# Shaping a nanobody against a bacterial YlxR domain protein

Our target was a YlxR domain-containing protein from bacteria. The site lay on a mostly helical surface in the second half of the chain and ran out to its C-terminal tail.

Here is the target sequence: MEPVRTCVGCRTRAPRSSLLRIVARDGALVIDEKAVLPGRGAWVHDTDRCVSTALQRRAFGRALRVATPLDTAALDARTTRESLQRNG

And here is the starting nanobody: QVQLVESGGGLVQAGGSLRLSCAASGYTSSISVAGWFRQAPGKEREGVAAMILSRGLPLYADSVKGRFTISRDKGKNTVYLQMDSLKPEDTATYYCAAILKGGTTYPFTHWGQGTQVTVSS

Folding the sequences together gives this model.
């Protein structure tokens, strides 16, 4: 049975393989595409809705147990690229 | 309250160049991403380019890579789209758009009124 994790965007449990792993490095959010980087991770559906909701609610800092603000540029770029590929 | 105003559109021959400007006013420090979209008659609006303002990081649609360059003037709250090697297929209304920091509506929530670019053969 595949492990499940809670998406920090929609707060729904999902198979780990269906979620994107995010870690904190040097004050920044880093996308761990292959889920191999060490340390605490936060999990989010790889959809614009869930990523944007998690960013809006600042859910990554809480899930990663980081009190200081985190640089969100990597996730901003991912959601922006998806918006460019759609029509806004 | 953020307002976006495009300028610089016009008529240009194929192979020519044009530079679009997007001037932002209001609470401009709240903008996290500035972008350019376009829509030709009878077609869906499509993304062209965007910049993640915190890092000055540009992103481009495949159809314009190598021909278009997004840039900004930090002191003037203005983002530019330099369009080189223009083709008739680039004919469209071009819209400036923005994503705000901590916004409630995803993704681009603020839009200009558009500026027309026409590329003649």
């Amino acid at each position: 049975m595949e492990p499940v994790r809670t998406c920090v965007g929609c707060r729904t449990r999902a198979p780990r393989s269906s979620l994107l792993r995010i870690v904190a490095r040097d004050g920044a959010l880093v996308i761990d595409e292959k889920a191999v980087l060490p340390g605490r991770g936060a999990w989010v559906h790889d959809t614009d809705r869930c990523v944007s909701t998690a960013l809006q609610r600042r859910a990554f800092g809480r899930a990663l147990r980081v009190a200081t603000p985190l640089d969100t540029a990597a996730l901003d770029a991912r959601t922006t690229r998806e918006s460019l590929q759609r029509n806004g | 309250q953020v307002q976006l105003v495009e300028s610089g559109g016009g008529l240009v021959q194929a192979g020519g160049s044009l530079r679009l400007s997007c001037a932002a006013s209001g609470y401009t420090s709240s903008i996290s991403v500035a972008g350019w979209f376009r829509q030709a008659p009878g077609k869906e609006r499509e993304g062209v380019a965007a910049m993640i303002l915190s890092r000055g990081l540009p992103l481009y649609a495949d159809s314009v890579k190598g021909r278009f360059t997004i840039s900004r003037d930090k002191g003037k709250n203005t983002v530019y789209l330099q369009m080189d090697s223009l083709k008739p297929e680039d004919t469209a209304t071009y819209y400036c758009a923005a994503i705000l920091k901590g916004g409630t509506t995803y993704p681009f929530t603020h839009w200009g009124q558009g500026t027309q670019v026409t590329v003649s053969s």

Every structure and binding effect you will meet was computed, and none was measured. Residues are numbered sequentially along each chain, without an antibody numbering scheme.

Let's get our bearings. In the nanobody's CDR2, Ala50 rested on target Leu84, Ile52 and Leu59 lay along the target helix around Ala77 and Thr80, and Arg55 formed a salt bridge with target Asp71. From CDR3, Pro107 and Phe108 met target Ser83, while framework residues Phe37, Arg45 and Trp111 held the target's tail. At each step, a script made one change to the best design so far, which I'll call the baseline.

## Phenylalanine in place of Ser32

Phenylalanine in place of Ser32, in CDR1, scored above the starting design and was kept. The serine had no steady partner, whereas the ring lay against target Asp76, so its longer reach probably helped. Elsewhere, binder Leu59 gained contact with target Arg81, and binder Gly47 lost a backbone hydrogen bond to target Leu84.

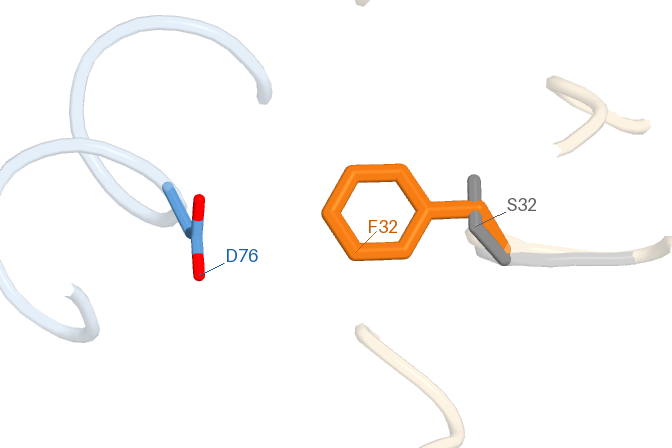
Phenylalanine (orange) in place of Ser32 (gray) near target Asp76 (blue), with the old binder laid onto the new pose. Dashes in these pictures mark polar contacts in a single prediction; the text counts only contacts that most of the models share.

## Arginine in place of Pro107

In CDR3, arginine in place of Pro107 was predicted to bind better, and it joined the baseline. The proline had only grazed target Ser83 and Gly88, and the arginine sat near target Arg86, a like charge that hardly explains a gain. Next door, however, binder Tyr106 now packed against target Leu55 and Asp76 and hydrogen-bonded to the latter, while binder Ile52 left target Thr80. Perhaps removing the rigid proline let the loop settle differently.

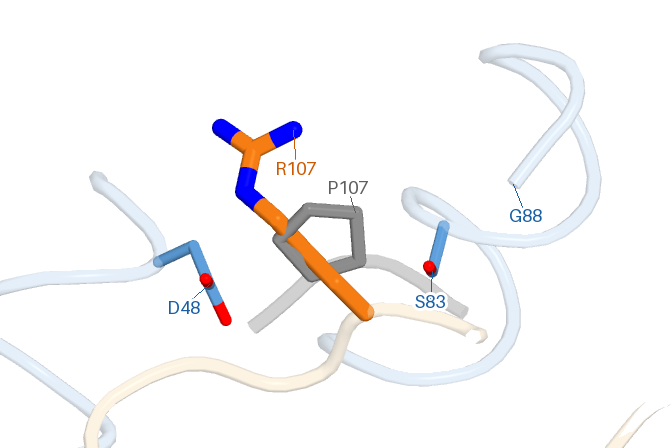
Arginine in place of Pro107, with target Asp48, Ser83 and Gly88.

## Tyrosine in place of Phe108

Tyrosine in place of Phe108 came out behind in the prediction, so the phenylalanine stayed. This CDR3 ring still met target Ser83 and Gly88 but no longer Leu84, and binder Tyr106 lost a backbone hydrogen bond to target Ser83. The added hydroxyl may have been awkward to accommodate beside a nonpolar leucine.

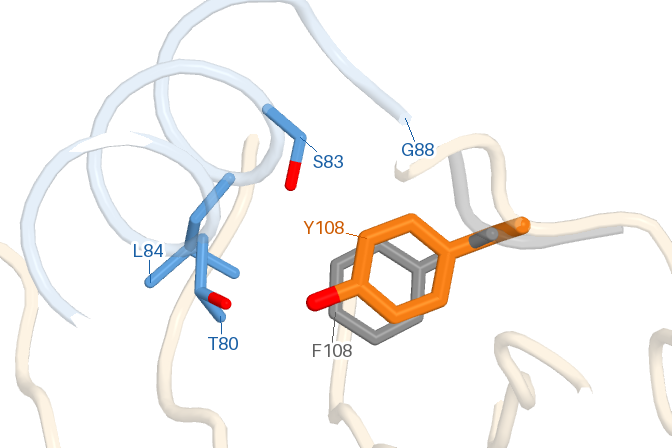
Tyrosine in place of Phe108, beside target Thr80, Ser83, Leu84 and Gly88.

## Serine in place of Thr105

Serine in place of Thr105, also in CDR3, scored about level with the baseline and was not adopted. Threonine had rested against target Asp48, while serine only brushed Asp48 and Ser52. The threonine's extra methyl group apparently contributed little.

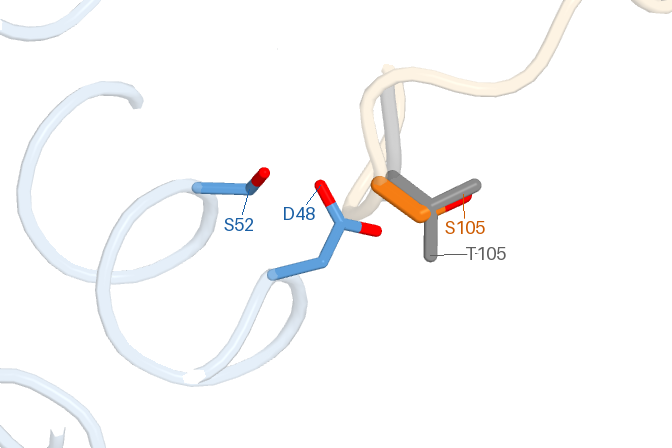
Serine in place of Thr105, with target Asp48 and Ser52.

## Glutamine in place of Ile99

The next change, glutamine in place of Ile99 in CDR3, was computed to be unfavorable and was dropped. A glancing contact with target Ser83 became a hydrogen bond, which sounds attractive. But binder Tyr106 lost its packing against target Leu55 and Asp76, along with its hydrogen bond to Asp76, and those losses plausibly outweighed the new bond.

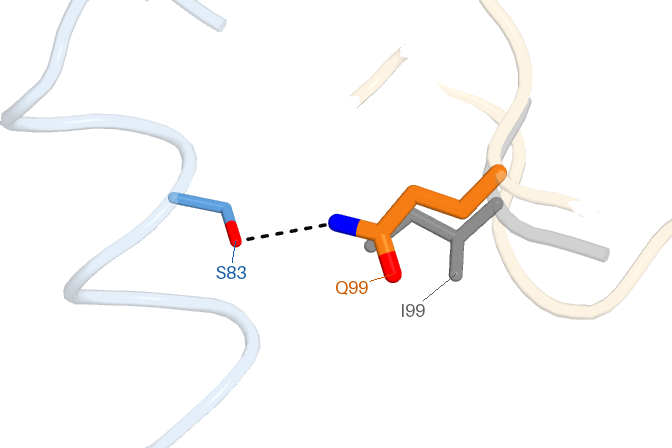
Glutamine in place of Ile99, next to target Ser83.

## Isoleucine in place of Ala50

Isoleucine in place of Ala50, in CDR2, scored far below the baseline and was discarded. Alanine's methyl group had sat against target Leu84. With isoleucine, the complex could not be modelled reliably, so we have no new contacts to read. A reasonable guess is that the branched side chain needed more room than there was.

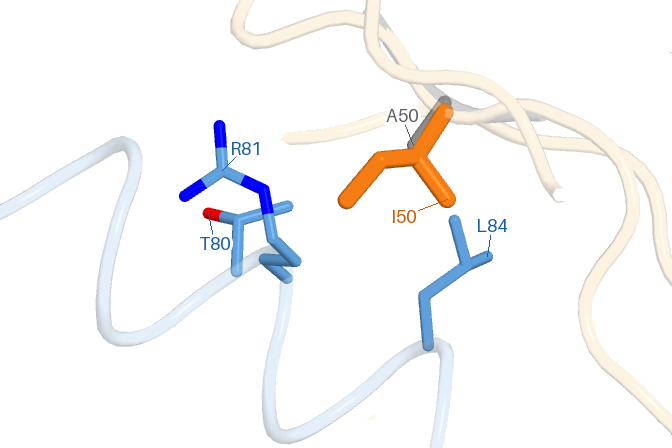
Isoleucine in place of Ala50, laid onto the earlier design's pose, with target Thr80, Arg81 and Leu84.

## Lysine in place of Arg107

With lysine in place of Arg107, predicted binding was essentially unchanged, and arginine remained. The arginine had been close to the positive charge of target Arg86, while the lysine lightly touched target Ser83 and Gly88. Nothing specific to arginine seemed necessary at this CDR3 position.

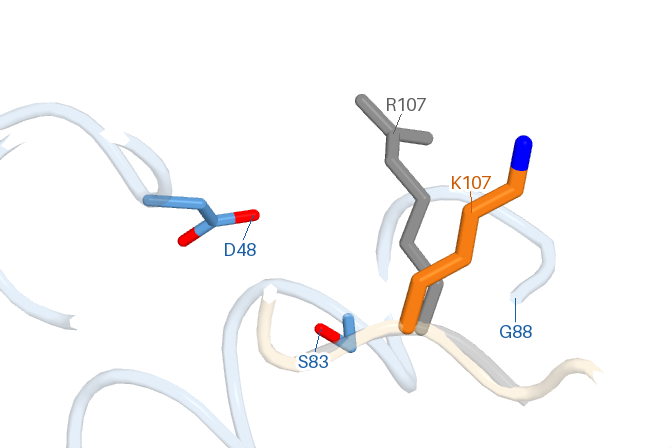
Lysine in place of Arg107, with target Asp48, Ser83 and Gly88.

## Leucine in place of Ala50

Leucine in place of Ala50 was expected to reduce affinity sharply, and the baseline stood. Where alanine had fitted against target Leu84, there was again no trustworthy model of the complex. Leucine branches farther from the backbone than isoleucine does, which suggests that the trouble lay in size more than in the branch point.

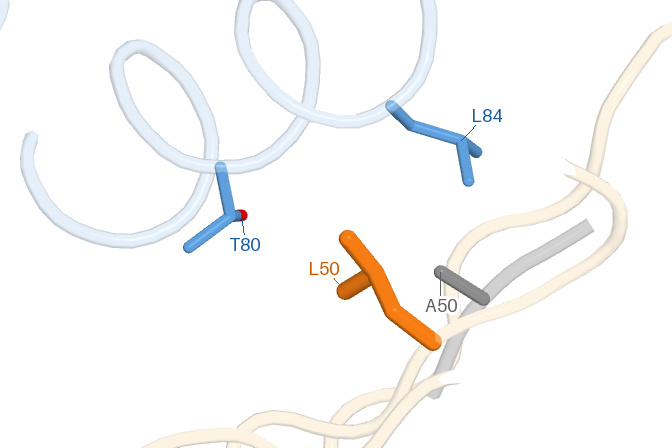
Leucine in place of Ala50, near target Thr80 and Leu84.

## Tyrosine in place of Ile99

Tyrosine in place of Ile99 was predicted to bind worse and was set aside. Isoleucine had skimmed target Ser83, whereas tyrosine hydrogen-bonded to target Ser52. Meanwhile, binder Tyr106 stopped packing against target Asp76, and binder Leu59 against target Arg81. As with glutamine, a new polar bond appeared to come at the expense of contacts elsewhere.

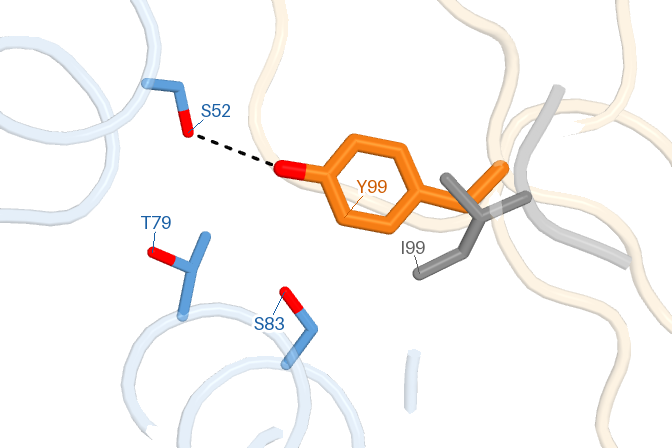
Tyrosine in place of Ile99, with target Ser52, Thr79 and Ser83.

## Arginine in place of Tyr106

Arginine in place of Tyr106 came out ahead in the prediction and became part of the baseline. The tyrosine had lain across target Ser52, Leu55, Asp76 and Thr79, with a hydrogen bond to Asp76. Arginine gave up much of that packing, but it formed a salt bridge with Asp76 and both touched and hydrogen-bonded to Thr79. The backbone hydrogen bonds to target Asp48 and Ser83 survived. Pairing a positive side chain with the aspartate was probably worth more than the ring's broader coverage.

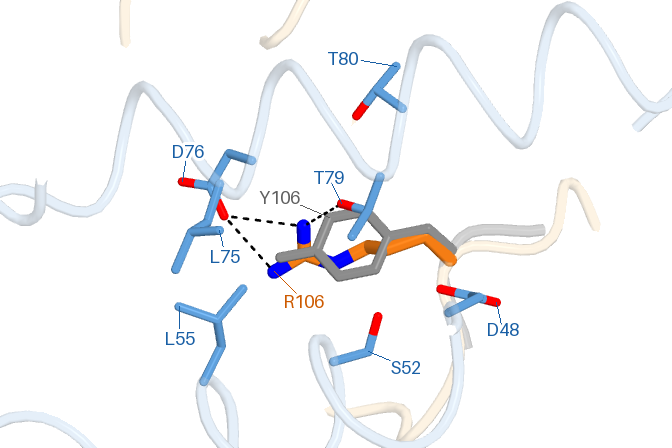
Arginine in place of Tyr106, among target residues including Ser52, Leu55, Asp76 and Thr79.

## Threonine in place of Gly103

Threonine in place of Gly103 scored below this new baseline and went no further. The CDR3 glycine had been in faint contact with target Ser52 and Gln56, and threonine only with Gln56. The contacts say little here, though the loop may have needed glycine's backbone freedom.

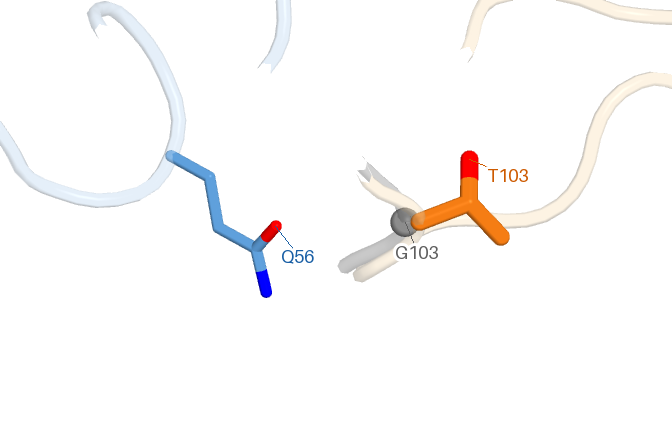
Threonine in place of Gly103, beside target Gln56.

## Methionine in place of Ala50

Methionine in place of Ala50 was computed to be strongly unfavorable, so alanine stayed. Once more, a design that packed against target Leu84 gave way to one that could not be placed with confidence. Methionine is unbranched and flexible, so its result strengthened the inference that bulk itself was the problem.

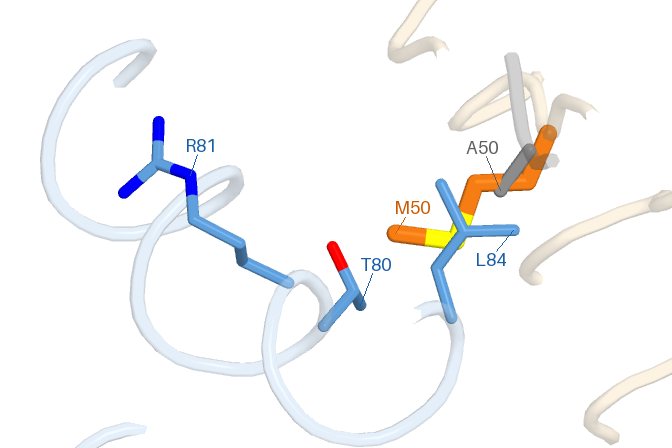
Methionine in place of Ala50, with target Thr80, Arg81 and Leu84.

## Aspartate in place of Arg107

Aspartate in place of Arg107 reversed the charge, yet it came out about even in the prediction and was not carried forward. In this baseline, arginine only grazed target Asp48, Ser83 and Gly88. Aspartate made a salt bridge with target Arg86 but also approached the like charge of target Asp48, against which binder Thr105 and Arg106 now packed. Attraction and repulsion may have cancelled, or charge may simply have mattered little here.

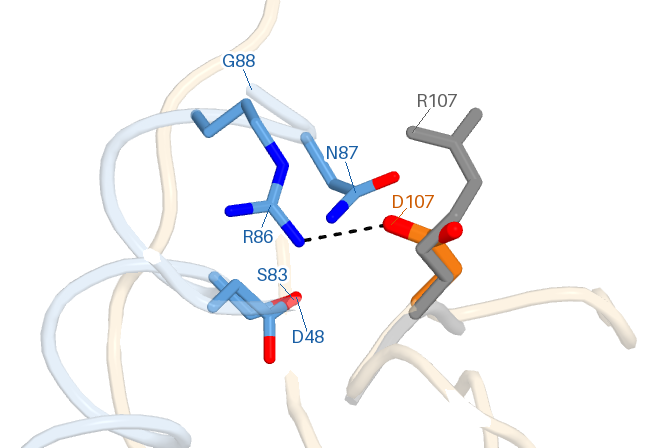
Aspartate in place of Arg107, with target Asp48, Ser83, Arg86, Asn87 and Gly88.

## Proline in place of Thr104

Proline in place of Thr104, in CDR3, was expected to reduce affinity and was left out. Both residues lightly touched target Arg49, Ser52 and Thr53, and only a faint contact with target Asp48 disappeared. That hardly accounts for the result. Proline restricts the backbone and removes its amide hydrogen, either of which might have disturbed the loop.

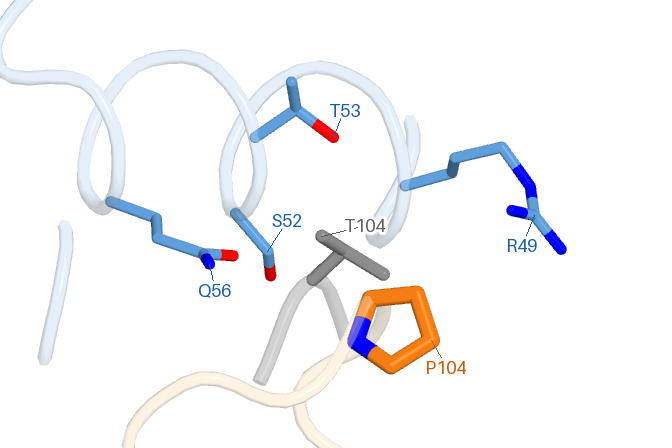
Proline in place of Thr104, near target Arg49, Ser52, Thr53 and Gln56.

## Asparagine in place of Gly102

Asparagine in place of Gly102 came out behind in the prediction, and the glycine was retained. Neither did more than brush target Gln56. Farther along CDR3, though, Arg106 traded its backbone hydrogen bond with target Asp48 for one with target Ser52, suggesting that the loop had shifted into a less suitable shape.

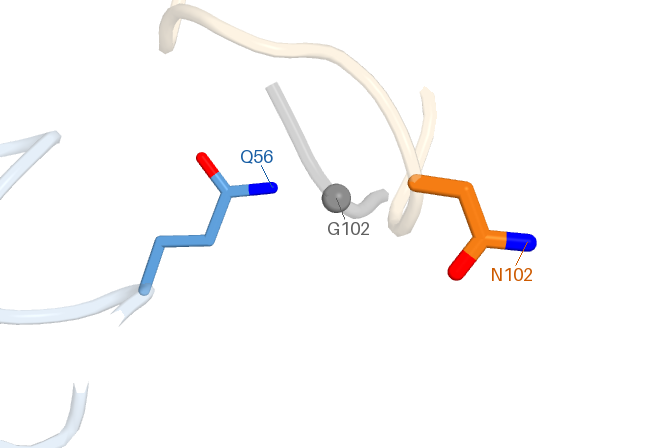
Asparagine in place of Gly102, next to target Gln56.

## Aspartate in place of Leu59

With aspartate in place of Leu59, in CDR2, the design was predicted to bind much worse, and the baseline held. Leucine had covered target Ala77, Thr80 and Arg81. Aspartate exchanged that packing for a salt bridge with Arg81, and binder Ile52 lost touch with target Ala77. The charge pair presumably could not repay the loss of nonpolar contact along the helix.

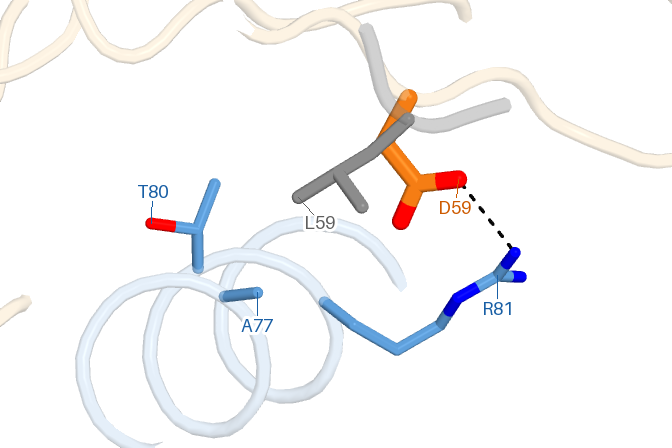
Aspartate in place of Leu59, with target Ala77, Thr80 and Arg81.

## Phenylalanine in place of Ile52

Phenylalanine in place of Ile52, also in CDR2, scored far below the baseline and was rejected. The ring kept isoleucine's contacts with target Asp76 and Ala77 and added Thr80. However, binder Arg106 lost its hydrogen bond to target Thr79 and its backbone hydrogen bond to target Asp48. Both binder positions met Asp76, so the larger ring may have crowded the arginine.

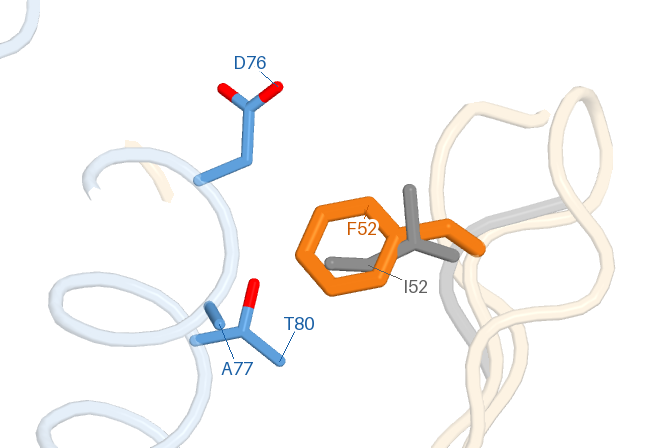
Phenylalanine in place of Ile52, beside target Asp76, Ala77 and Thr80.

## Phe32, Arg106 and Arg107 together

The best design carried phenylalanine in place of Ser32, arginine in place of Tyr106 and arginine in place of Pro107. It scored far above the starting nanobody, and its interface was predicted with confidence.

Here is its sequence: QVQLVESGGGLVQAGGSLRLSCAASGYTSSIFVAGWFRQAPGKEREGVAAMILSRGLPLYADSVKGRFTISRDKGKNTVYLQMDSLKPEDTATYYCAAILKGGTTRRFTHWGQGTQVTVSS

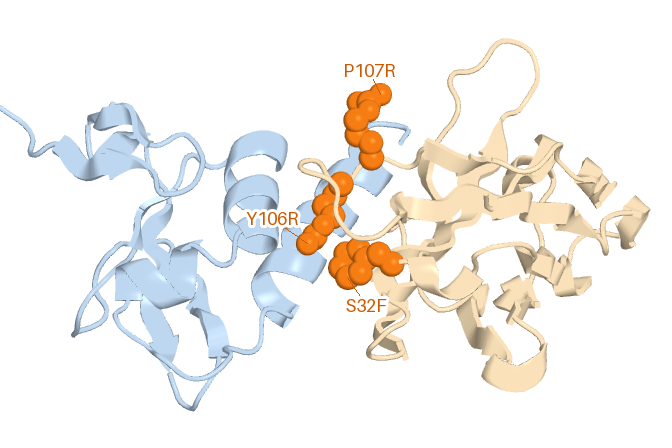
The whole final complex, with the target pale blue, the binder pale orange and the side chains that differ from the start as orange spheres.

So what did this target want from a binder? Around target Asp76, the predictions favored an aromatic ring at binder position 32 and an arginine at 106, which supplied a salt bridge and also reached target Thr79. Along the same helix, they favored nonpolar CDR2 side chains of fitting size: little Ala50 against target Leu84, Ile52 against Asp76 and Ala77, and Leu59 across Ala77, Thr80 and Arg81. At the target's tail, they preferred phenylalanine to tyrosine at binder position 108. Binder Phe37, Arg45 and Trp111 still held that tail, and Arg55 still paired with target Asp71, although no step tested those four.

Within CDR3, the predictions favored keeping Ile99, Gly102, Gly103 and Thr104, even though they scarcely touched the target, possibly because they set the loop's shape. There was more freedom at position 105, where serine matched threonine, and at 107, where arginine scored above proline and both lysine and aspartate did about as well as arginine.

Above all, the predictions argued against extra bulk at binder positions 50 and 52 and against a negative charge at 59. They also cautioned against judging a change by its new bond alone. At positions 99 and 59, a fresh hydrogen bond or salt bridge came with lost packing, and each time the design was predicted to bind worse.